Q: What surface of the target does this binder cover?

A: The target is the COX6B domain-containing protein from Echinostoma caproni, possibly one domain of a longer protein. The binder, a small helical protein, lies against a patch built from target helices and the loops beside them. That patch is rich in aromatic and other greasy side chains, with charged and polar groups among them. Everything said here about structure or binding is a computed prediction, not a laboratory result.

Q: Then here are the two sequences we start from.
Target: MTFVPNDPRFPNTNQASNCRQNFVDYFRCKKLFGDDYPPCNYFHRAYHLICPRFWVEDWEAQMEEGTYPYKF
Starting binder: GEEESEEEEIEIISLVLRFAMALAEGAKDKREVLQEFIQYLKESDSPLMRRVGAIFEEKLSGVDLDSLDGSSWFKVMESIIEDVEEIVEEEQ

Modelled complex:
């Protein structure tokens, strides 16, 4: 079991919040470091490991369509 | 197992990256934020996390954080991430 925080002050014990944060951070990382920065894939692996598959499929489709509501 | 090692690697590298992104996005007091992060790592129950804290101290020792621009900041963080990846692979 892991307790790596997503909170700006680092603590986070909410699995659903941790899942969403890793999804968003993948795209933040690529925005900041570039699409071709391989360590950003740690976030991709994280949200695929943590998040329910249906959430990932929905969110990825929303990102492709430009309809994902979370601003980053 | 190997799954547990992969999860720990993901967590540690994600933590480092998230910290790097927070500082890149304009943390108001980079020195204070950095010191708090290093202390958090050094106080961890994980020997691996404590080693990550040591890497931050070493790489940023003597560095004038106020003089780093965005490009040079990313270069420093890339170097730290490479070192962290290496020790995570060695330790776990």
């Amino acid at each position: 079991m892991t307790f790596v925080p997503n909170d700006p002050r680092f603590p986070n014990t909410n699995q659903a919040s941790n899942c969403r944060q890793n999804f968003v951070d993948y795209f933040r990382c690529k925005k900041l470091f570039g699409d071709d920065y391989p360590p950003c894939n740690y976030f991709h692996r994280a949200y695929h490991l943590i998040c329910p598959r249906f959430w990932v499929e929905d969110w990825e489709a929303q990102m492709e369509e430009g309809t994902y509501p979370y601003k980053f | 197992g190997e799954e547990e090692s992969e999860e720990e690697e993901i967590e540690i590298i994600s933590l480092v990256l998230r910290f790097a992104m927070a500082l890149a996005e304009g943390a108001k007091d980079k020195r204070e934020v950095l010191q708090e992060f290093i202390q958090y790592l050094k106080e961890s129950d994980s020997p691996l996390m404590r080693r990550v804290g040591a890497i931050f101290e070493e790489k940023l020792s003597g560095v004038d954080l106020d003089s780093l621009d965005g490009s040079s900041w990313f270069k420093v963080m890339e170097s730290i991430i490479e070192d962290v990846e290496e020790i995570v692979e060695e330790e776990q």

A: In the starting model, binder helix 1 does most of the work. Its side chains meet target Tyr42, Phe43, Pro39, Leu32 and Cys29, and its charged residues pair with target Asp25, Arg28 and Arg45. Binder helix 4 adds contacts with target Leu32, Phe33, Tyr37, Pro39 and Tyr42. This is the first working design.

Q: The first round combines p.Glu11Leu, p.Leu15Phe and p.Leu17Tyr, all in binder helix 1. Leu17 rests on target Pro39 and Phe43, while Glu11 and Leu15 have no steady target contact. Does predicted binding go down?

A: Yes, it goes down, and the predicted loss is large. The model no longer settles on a dependable pose, so the new contacts can't be read. One possible reason is that Tyr17 is bulkier and more polar than the leucine that sat on Pro39 and Phe43. The working design stays as it was.

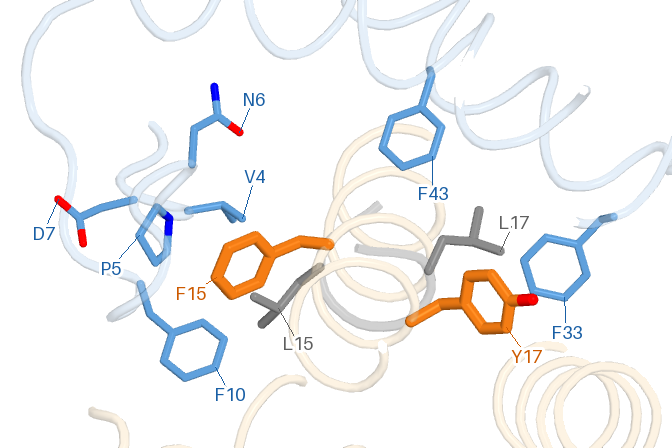
Close-up of p.Leu17Tyr and p.Leu15Phe laid onto the earlier pose, with old side chains gray, new ones orange and target residues, including Phe33 and Phe43, blue. Dashes in these pictures mark polar contacts in a single prediction; the text counts only contacts that most of the models share.

Q: Next come p.Glu6Asp, p.Glu11Arg, p.Ile81Gly and p.Glu85Asp. Binder Glu6 forms a salt bridge with target Arg45, Ile81 in helix 4 packs against target Pro39, and Glu85 hydrogen-bonds to target Tyr42. Glu11 touches nothing steadily. Should I expect this set to leave binding intact, or change it?

A: Change it, for the worse, and by a wide margin in the prediction. The placement of the binder becomes unreliable. Gly81 has no side chain to cover Pro39, which may contribute, but the four substitutions can't be separated. None is carried forward.

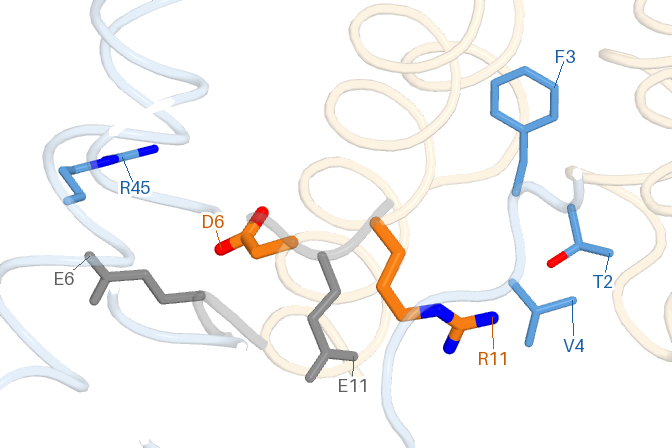
Close-up of p.Glu11Arg and p.Glu6Asp, with target Thr2, Phe3, Val4 and Arg45.

Q: This round brings p.Leu15Pro and p.Leu17Arg in helix 1, and p.Phe74Ile in helix 4. Leu17 still covers target Pro39 and Phe43, Phe74 sits on target Leu32 and Phe33, and Leu15 has no steady partner. Could the set weaken the interaction?

A: Yes, it likely weakens it, with a large predicted drop. No trustworthy arrangement emerges. Arg17 would put a positive charge where a greasy side chain met Pro39 and Phe43, a plausible cause, though proline within a helix could also do harm. The starting binder remains the working design.

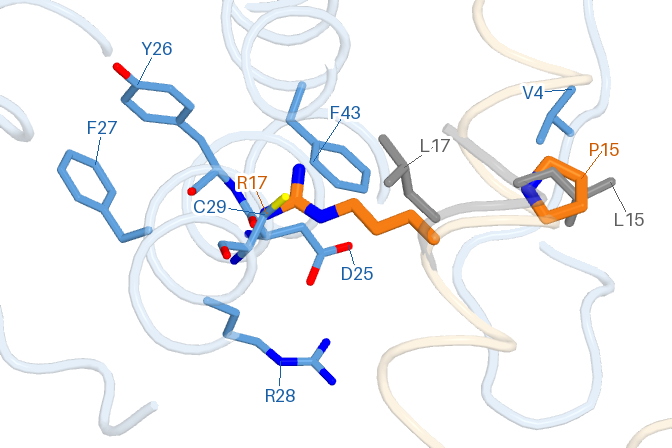
Close-up of p.Leu17Arg and p.Leu15Pro laid onto the earlier pose, near target Cys29 and Phe43.

Q: Now p.Leu15Asp, p.Phe74Leu and p.Val88Met are tried together. Phe74 packs on target Leu32 and Phe33, whereas Leu15 and Val88 make no steady contact. Is the combination tolerated without loss of affinity?

A: Yes, and predicted affinity plainly improves, so all three enter the working design. Leu74 now packs on target Phe33 and Tyr37. Asp15 only grazes target Asn6, and Met88 still lacks a steady contact. Elsewhere, binder Ala20, Met21 and Ala24 all gain contact with Phe33. The smaller Leu74 may let helix 1 share that ring, but the round doesn't isolate its effect.

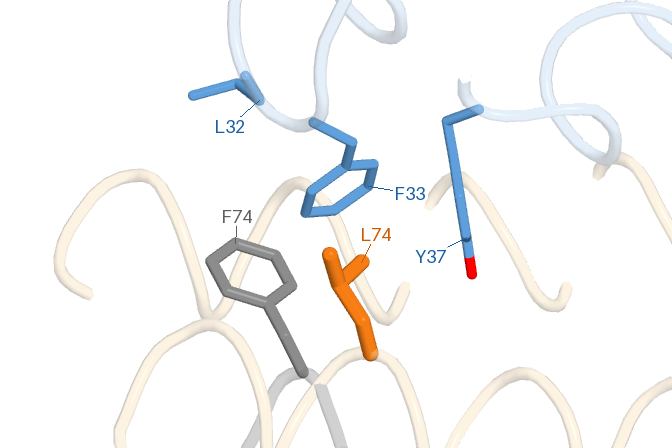
Close-up of p.Phe74Leu with target Leu32, Phe33 and Tyr37.

Q: From that new base, the round makes p.Leu17Ile, p.Glu32Asp and p.Tyr40Arg. Leu17 packs on target Pro39 and Phe43. Tyr40, in binder helix 2, packs on target Pro5, and its side chain hydrogen-bonds to the backbone of target Asn6. Glu32 touches nothing steadily. Is binding going down?

A: Yes, it is predicted to go down, plainly though not drastically. Ile17 keeps Pro39 and Phe43 and even adds Tyr42, but Arg40 has no steady contact, and binder Ala20 loses Phe33. The missing Tyr40 contacts are a reasonable suspect, not a proven one. The working design keeps Leu17, Glu32 and Tyr40.

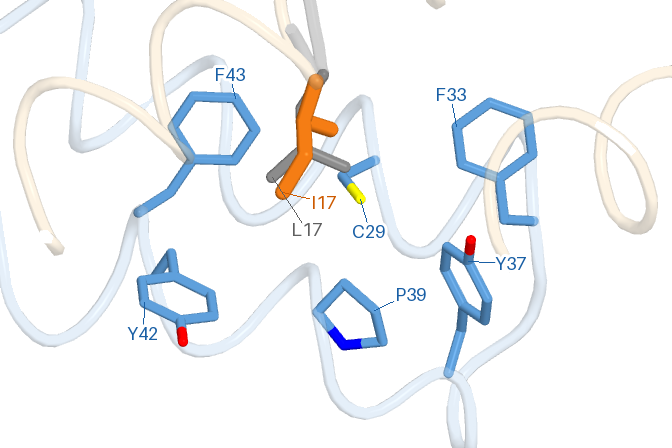
Close-up of p.Leu17Ile with target Pro39, Tyr42 and Phe43 among the residues drawn.

Q: Another set: p.Ile13Val, p.Leu17Lys, p.Lys28Met and p.Tyr40Thr. Ile13 packs on target Tyr42, Leu17 on Pro39 and Phe43, and Tyr40 holds Pro5 and the Asn6 backbone. Lys28, in a binder loop, has no steady contact. Should I expect binding to stay intact or change?

A: Change, for the worse, with a large predicted loss. The model can't place this variant with confidence. Lys17 would bring charge to the greasy Pro39 and Phe43 area, which may be costly, but three other substitutions accompany it. The set is dropped.

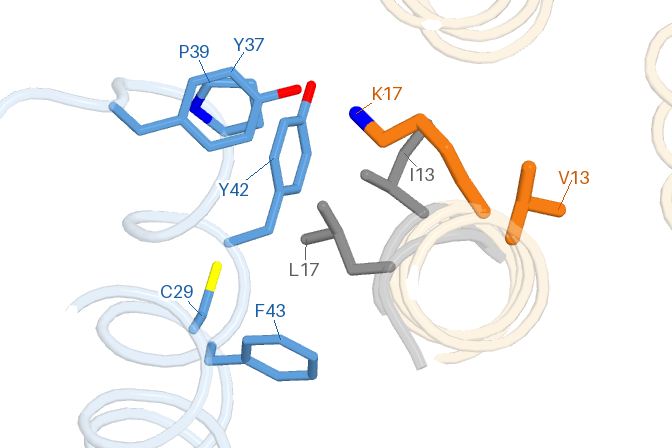
Close-up of p.Leu17Lys and p.Ile13Val laid onto the earlier pose, near target Pro39, Tyr42 and Phe43.

Q: Lysine returns at that position in p.Leu17Lys, p.Phe19Val and p.Tyr40Gln. Leu17 and Tyr40 have the contacts already described, and Phe19 makes only slight contact with target Phe3. Could this weaken the interaction?

A: Yes, it likely does, and severely by the prediction. Again there is no reliable pose to inspect. The charge at position 17 remains a fair explanation, while the loss of two aromatic side chains clouds the picture. The working design is unchanged.

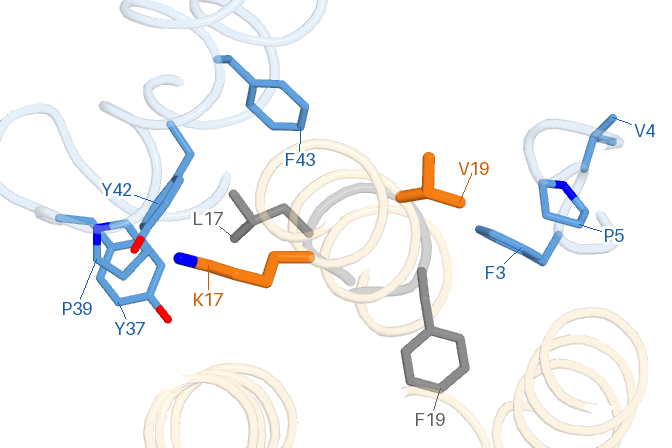
Close-up of p.Leu17Lys and p.Phe19Val laid onto the earlier pose, with target Phe3, Pro39 and Phe43 among the residues drawn.

Q: This round has p.Glu9Val, p.Ile13Tyr and p.Ala27Tyr. Glu9 hydrogen-bonds to target Tyr42 and packs on it, Ile13 packs on the same tyrosine, and Ala27, in a loop, has no steady contact. Is the set tolerated without loss of affinity?

A: No, some affinity is predicted to be lost; the decline is plain. Tyr27 finds target Asp7, Pro8 and Arg9, and binder Asp15 and Arg18 gain contact with target Phe3. Yet Val9 only brushes Tyr42, Tyr13 merely keeps it, and helix 4 loses Glu78 on Tyr37, Ile81 on Pro39 and Glu85's bond to Tyr42. The new contacts seemingly don't repay those losses. The set isn't kept.

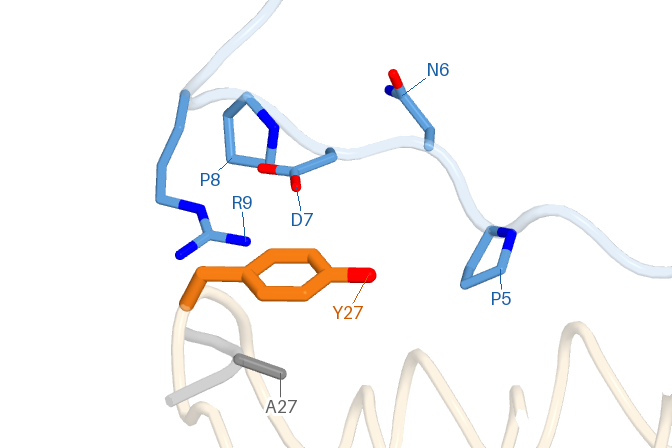
Close-up of p.Ala27Tyr, the old binder laid onto the new pose, with target Asp7, Pro8 and Arg9 among the residues drawn.

Q: Now p.Glu9Gln, p.Lys28Pro and p.Tyr40Ser. Glu9 is again the residue bonded to and packed on target Tyr42, Tyr40 the one on Pro5 and the Asn6 backbone, and Lys28 is free of steady contact. After these, does predicted binding go down?

A: Yes, it goes down, far below the working design. The complex can't be modelled with confidence. Serine is much smaller than tyrosine and has no ring to cover Pro5, a possible part of the loss. The substitutions are left behind.

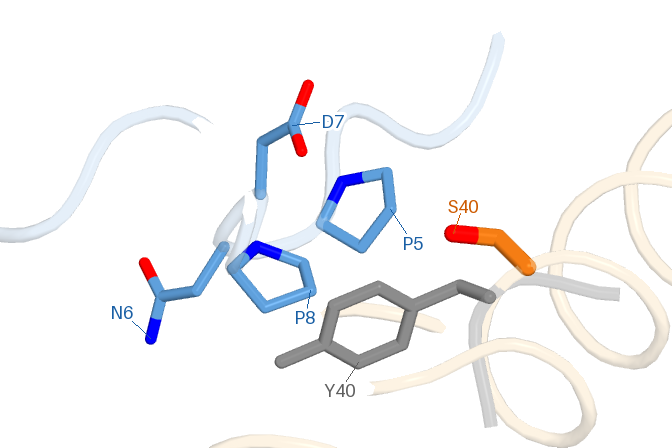
Close-up of p.Tyr40Ser laid onto the earlier pose, near target Pro5 and Asn6.

Q: The next round pairs two helix 1 substitutions, p.Ile13Met and p.Ser14Ala, with p.Glu78Arg in helix 4. Ile13 packs on target Tyr42, Ser14 on Phe43 and Glu78 on Tyr37. Should I expect binding to stay intact or change?

A: Change, for the better: a plain predicted gain, and all three are carried forward. Met13 and Ala14 keep their partners. Arg78 packs on target Phe33 and Tyr37, and its side chain hydrogen-bonds to the Phe33 backbone. Binder Leu17 also reaches Cys29, Leu74 reaches Leu32, and Ile81 reaches Tyr37, while Glu9 loses Tyr42 and Glu7 loses Leu49. The long, polar Arg78 offers a likely reason, but no round tests it alone.

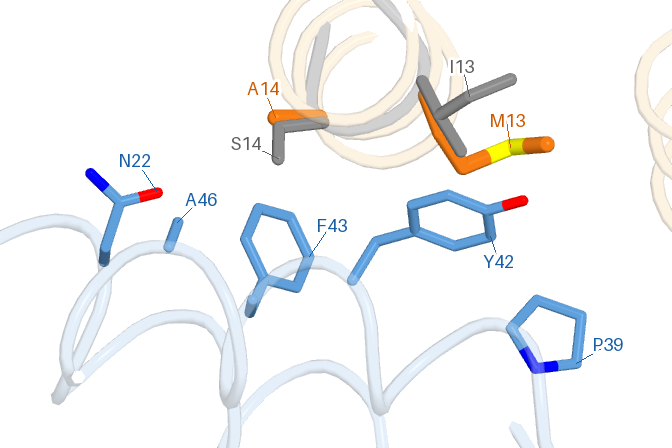
Close-up of p.Ser14Ala and p.Ile13Met, with target Tyr42 and Phe43 among the residues drawn.

Q: On this updated design, the substitutions are p.Glu6Leu, p.Met13Gln, p.Leu17Ala and p.Met21Phe. Glu6 now only skims target Arg45, Met13 packs on Tyr42, and Leu17 on Cys29 and Phe43. Met21 is central, touching target Asp25, Arg28, Cys29, Leu32 and Phe43. Could they weaken the interaction?

A: Yes, they likely weaken it, with a large predicted penalty. The pose is too uncertain to show what replaces the old contacts. Ala17 is smaller and would cover less of Phe43, and that may matter, but three more changes share the blame. The working design holds.

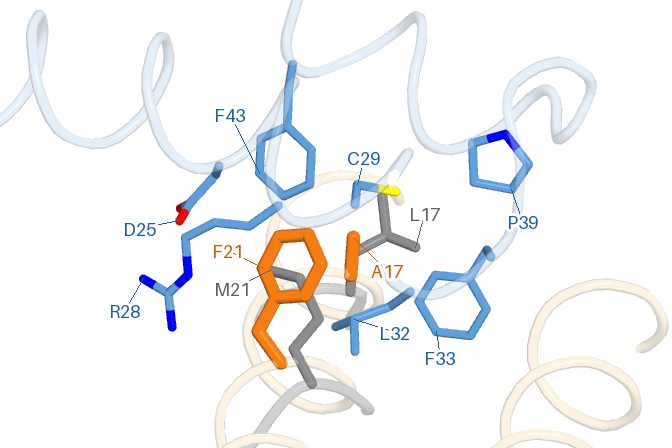
Close-up of p.Met21Phe and p.Leu17Ala, with target Cys29, Leu32 and Phe43 among the residues drawn.

Q: Position 21 changes again, in p.Glu6Gln, p.Ala20Leu and p.Met21Gln. Ala20 packs on target Phe33, Met21 holds its five partners, and Glu6 has its faint touch on Arg45. Is this tolerated without loss of affinity?

A: No, much affinity is predicted to be lost. Here a pose can be read. Gln21 keeps target Cys29 and Phe43, with a side-chain hydrogen bond to the Cys29 backbone, but gives up Asp25, Arg28 and Leu32. Leu20 and Gln6 have no steady contact, and binder Ile10 and Met88 lose Tyr42. A polar side chain probably suits this greasy spot less well than methionine. Nothing is kept.

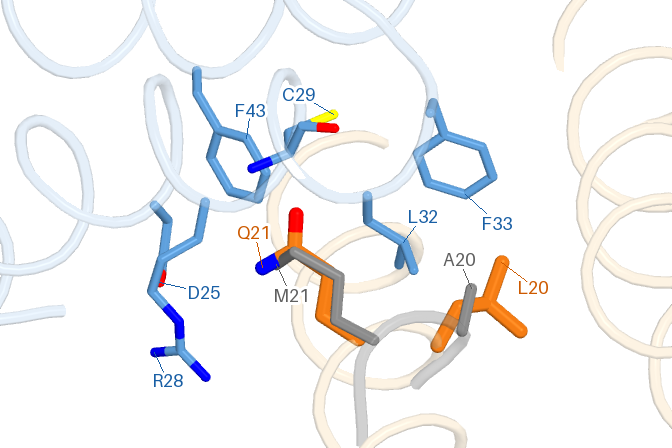
Close-up of p.Met21Gln and p.Ala20Leu, with target Cys29, Leu32, Phe33 and Phe43 among the residues drawn.

Q: Two tryptophans come in with p.Ile10Trp, p.Arg78Leu and p.Glu85Trp. Ile10 packs on target Tyr42, Arg45 and Ala46, Arg78 has its Phe33 and Tyr37 contacts, and Glu85 lightly touches Pro39 and Tyr42. Is binding going down?

A: Yes, sharply, according to the prediction. Trp10 keeps Tyr42 and Ala46 and hydrogen-bonds to the Tyr42 backbone, but loses Arg45. Trp85 packs on target Pro38, Pro39 and Tyr42. Leu78 keeps both rings without Arg78's hydrogen bond. That lost bond may count, but the contacts alone don't explain so large a drop. The working design stays.

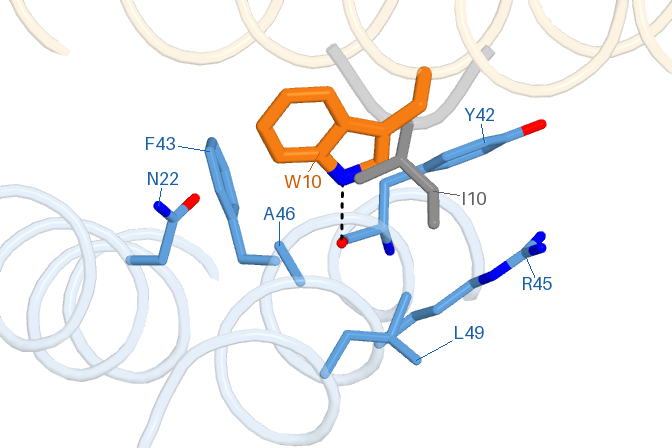
Close-up of p.Ile10Trp, with target Tyr42, Arg45 and Ala46 among the residues drawn.

Q: The following set is p.Ala20Lys, p.Ala24Pro and p.Ile81Val. Ala20 packs on target Phe33, Ala24 on Leu32, and Ile81 on Tyr37 and Pro39. Should I expect binding to stay intact or change?

A: Change, for the worse, and the predicted fall is large. The binder no longer has a well-defined placement. Proline tends to disturb a helix, and Ala24 lies in helix 1, so that is one candidate cause among three. All three are set aside.

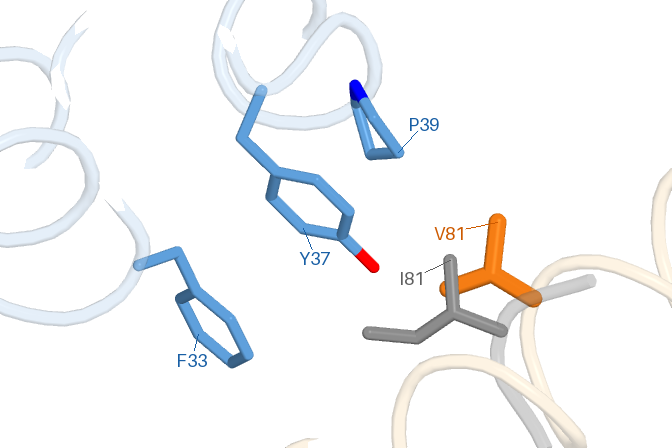
Close-up of p.Ile81Val laid onto the earlier pose, with target Phe33, Tyr37 and Pro39.

Q: Now p.Met13Ile, p.Arg18Phe and p.Leu74Ala. Met13 packs on target Tyr42, and Leu74 on Leu32 and Phe33. Arg18 packs on target Gln21 and Phe43, hydrogen-bonds to Asn22 and forms a salt bridge with Asp25. Could they weaken the interaction?

A: Yes, probably by a great deal, in the model's view. No settled pose is available. Phe18 can't provide the positive charge that pairs with Asp25, a sensible partial explanation. The working design keeps Met13, Arg18 and Leu74.

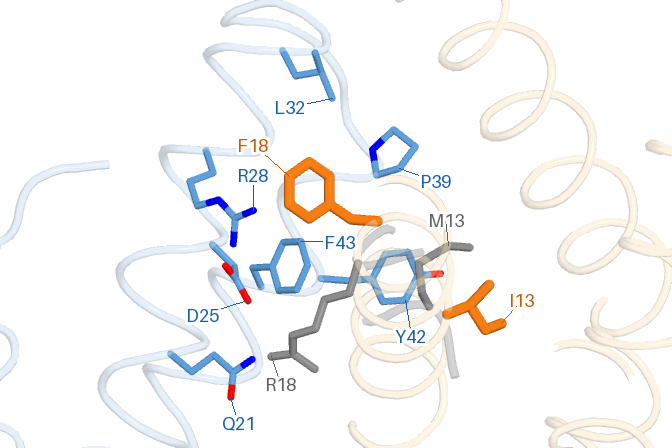
Close-up of p.Arg18Phe and p.Met13Ile laid onto the earlier pose, with target Gln21, Asp25 and Tyr42 among the residues drawn.

Q: This time it is p.Glu6Ala, p.Ala14Val and p.Arg78Met. Glu6 barely meets target Arg45, Ala14 packs on Phe43, and Arg78 has its packing and hydrogen bond at Phe33 plus Tyr37. Is the set tolerated without loss of affinity?

A: No, the predicted loss of affinity is large, and the arrangement becomes doubtful. Met78 is long but uncharged and can't replace arginine's hydrogen bond, which fits the result without proving the cause. The set goes no further.

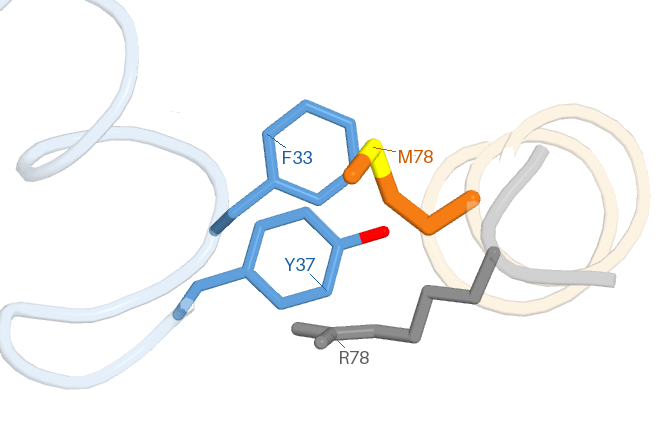
Close-up of p.Arg78Met laid onto the earlier pose, with target Phe33 and Tyr37.

Q: Next are p.Leu17Gln, p.Glu25Asp and p.Arg78Leu. Leu17 packs on target Cys29 and Phe43, Glu25 forms a salt bridge with Arg28, and Arg78 has the contacts just named. Does predicted binding go down?

A: Yes, it goes down heavily, and no firm pose shows the new contacts. Gln17 is polar where leucine met a greasy surface, a likely but unisolated handicap. The working design is retained.

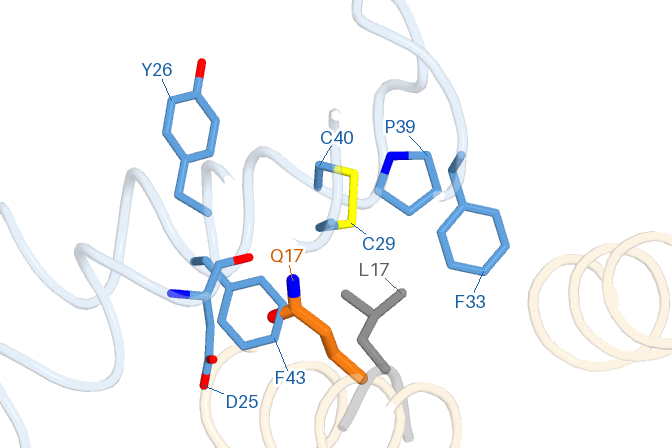
Close-up of p.Leu17Gln laid onto the earlier pose, with target Cys29, Pro39 and Phe43 among the residues drawn.

Q: Then p.Leu17Tyr, p.Met21Glu and p.Arg78Ile. These replace Leu17 on target Cys29 and Phe43, Met21 with its five partners, and Arg78 on Phe33 and Tyr37. Should I expect binding to stay intact or change?

A: Change, for the worse, by a large predicted margin. The model offers no dependable interface. Glu21 would place a negative charge beside greasy target residues, and near Asp25 too, which may be unfavorable. None of the three is adopted.

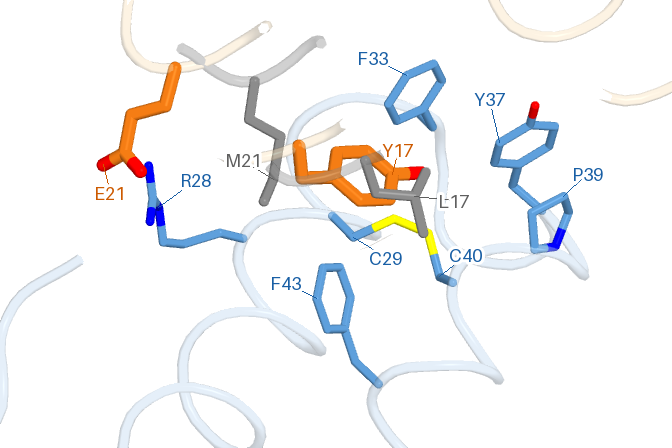
Close-up of p.Leu17Tyr and p.Met21Glu laid onto the earlier pose, with target Arg28, Cys29 and Phe43 among the residues drawn.

Q: Here p.Glu4Ala, p.Gly70Lys, p.Ile87Leu and p.Glu91Met are combined. None of the four old residues has a steady target contact. Could they weaken the interaction?

A: Unlikely; they should strengthen it, with a plain predicted gain, and all four join the working design. Lys70 packs on target Leu32, while the other three new residues still touch nothing steadily. Binder Glu25 also gains Leu32, and Leu17 trades Cys29 for Pro39. Lysine's long side chain gives glycine's empty position something to reach with, a likely help, but the round doesn't separate the four.

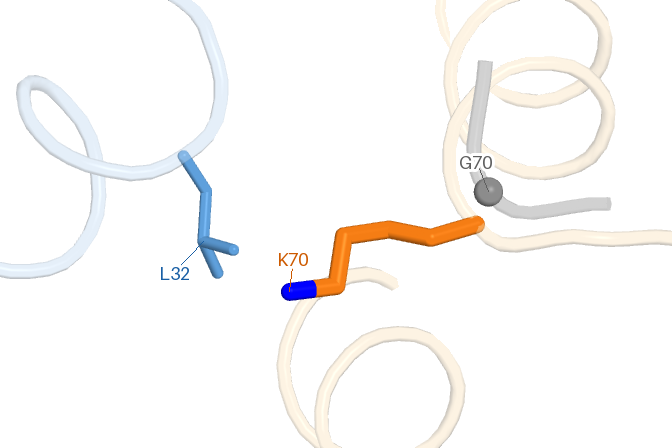
Close-up of p.Gly70Lys with target Leu32.

Q: So which design is the best overall?

A: The one from this round, which is predicted to bind far better than the starting binder. Whether it truly binds is unknown.
Final binder: GEEASEEEEIEIMADVLRFAMALAEGAKDKREVLQEFIQYLKESDSPLMRRVGAIFEEKLSGVDLDSLDKSSWLKVMRSIIEDVEELMEEMQ

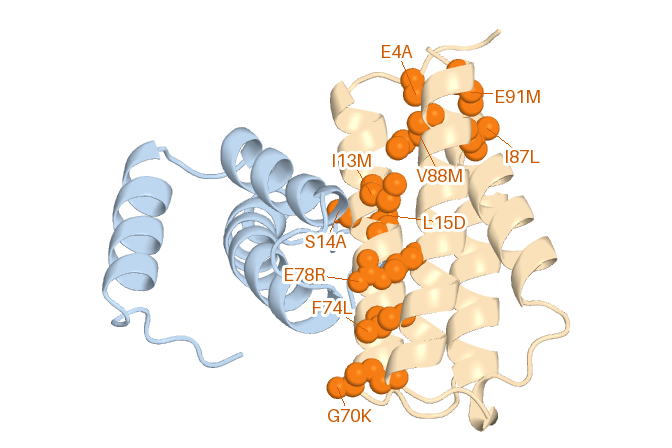
The whole final complex, target pale blue and binder pale orange, with the side chains that differ from the start as orange spheres.

Q: What does this target want from a binder, and which positions carry the interface?

A: The predictions favor a greasy stripe along binder helix 1. Leu17 covers target Pro39 and Phe43, and Met21 sits among Asp25, Arg28, Cys29, Leu32 and Phe43. Met13 meets Tyr42, Ile10 meets Arg45 and Ala46, and small Ala14 and Ala24 fit against Phe43 and Leu32. Charge belongs at the sides: Arg18 pairs with target Asp25, and Glu25 with Arg28. On helix 4, Leu74 and Ile81 supply greasy contact, Arg78 combines packing with a hydrogen bond to the Phe33 backbone, and Lys70 reaches Leu32.

Q: And what should a designer avoid?

A: The predictions speak most consistently about position 17. Tyrosine, arginine, lysine, alanine and glutamine all appear in sets with large losses, and even isoleucine appears in a set that loses ground. At position 21, phenylalanine, glutamine and glutamate fare badly; at 78, so do leucine, methionine and isoleucine. Position 74 favors leucine, since the sets with isoleucine or alanine fall sharply. Replacing Tyr40 in helix 2 also accompanies a loss each time, although its contacts aren't prominent in the final interface. Proline inside helix 1 looks risky. Every substitution here arrived in company, so these are preferences to test one at a time, not settled rules.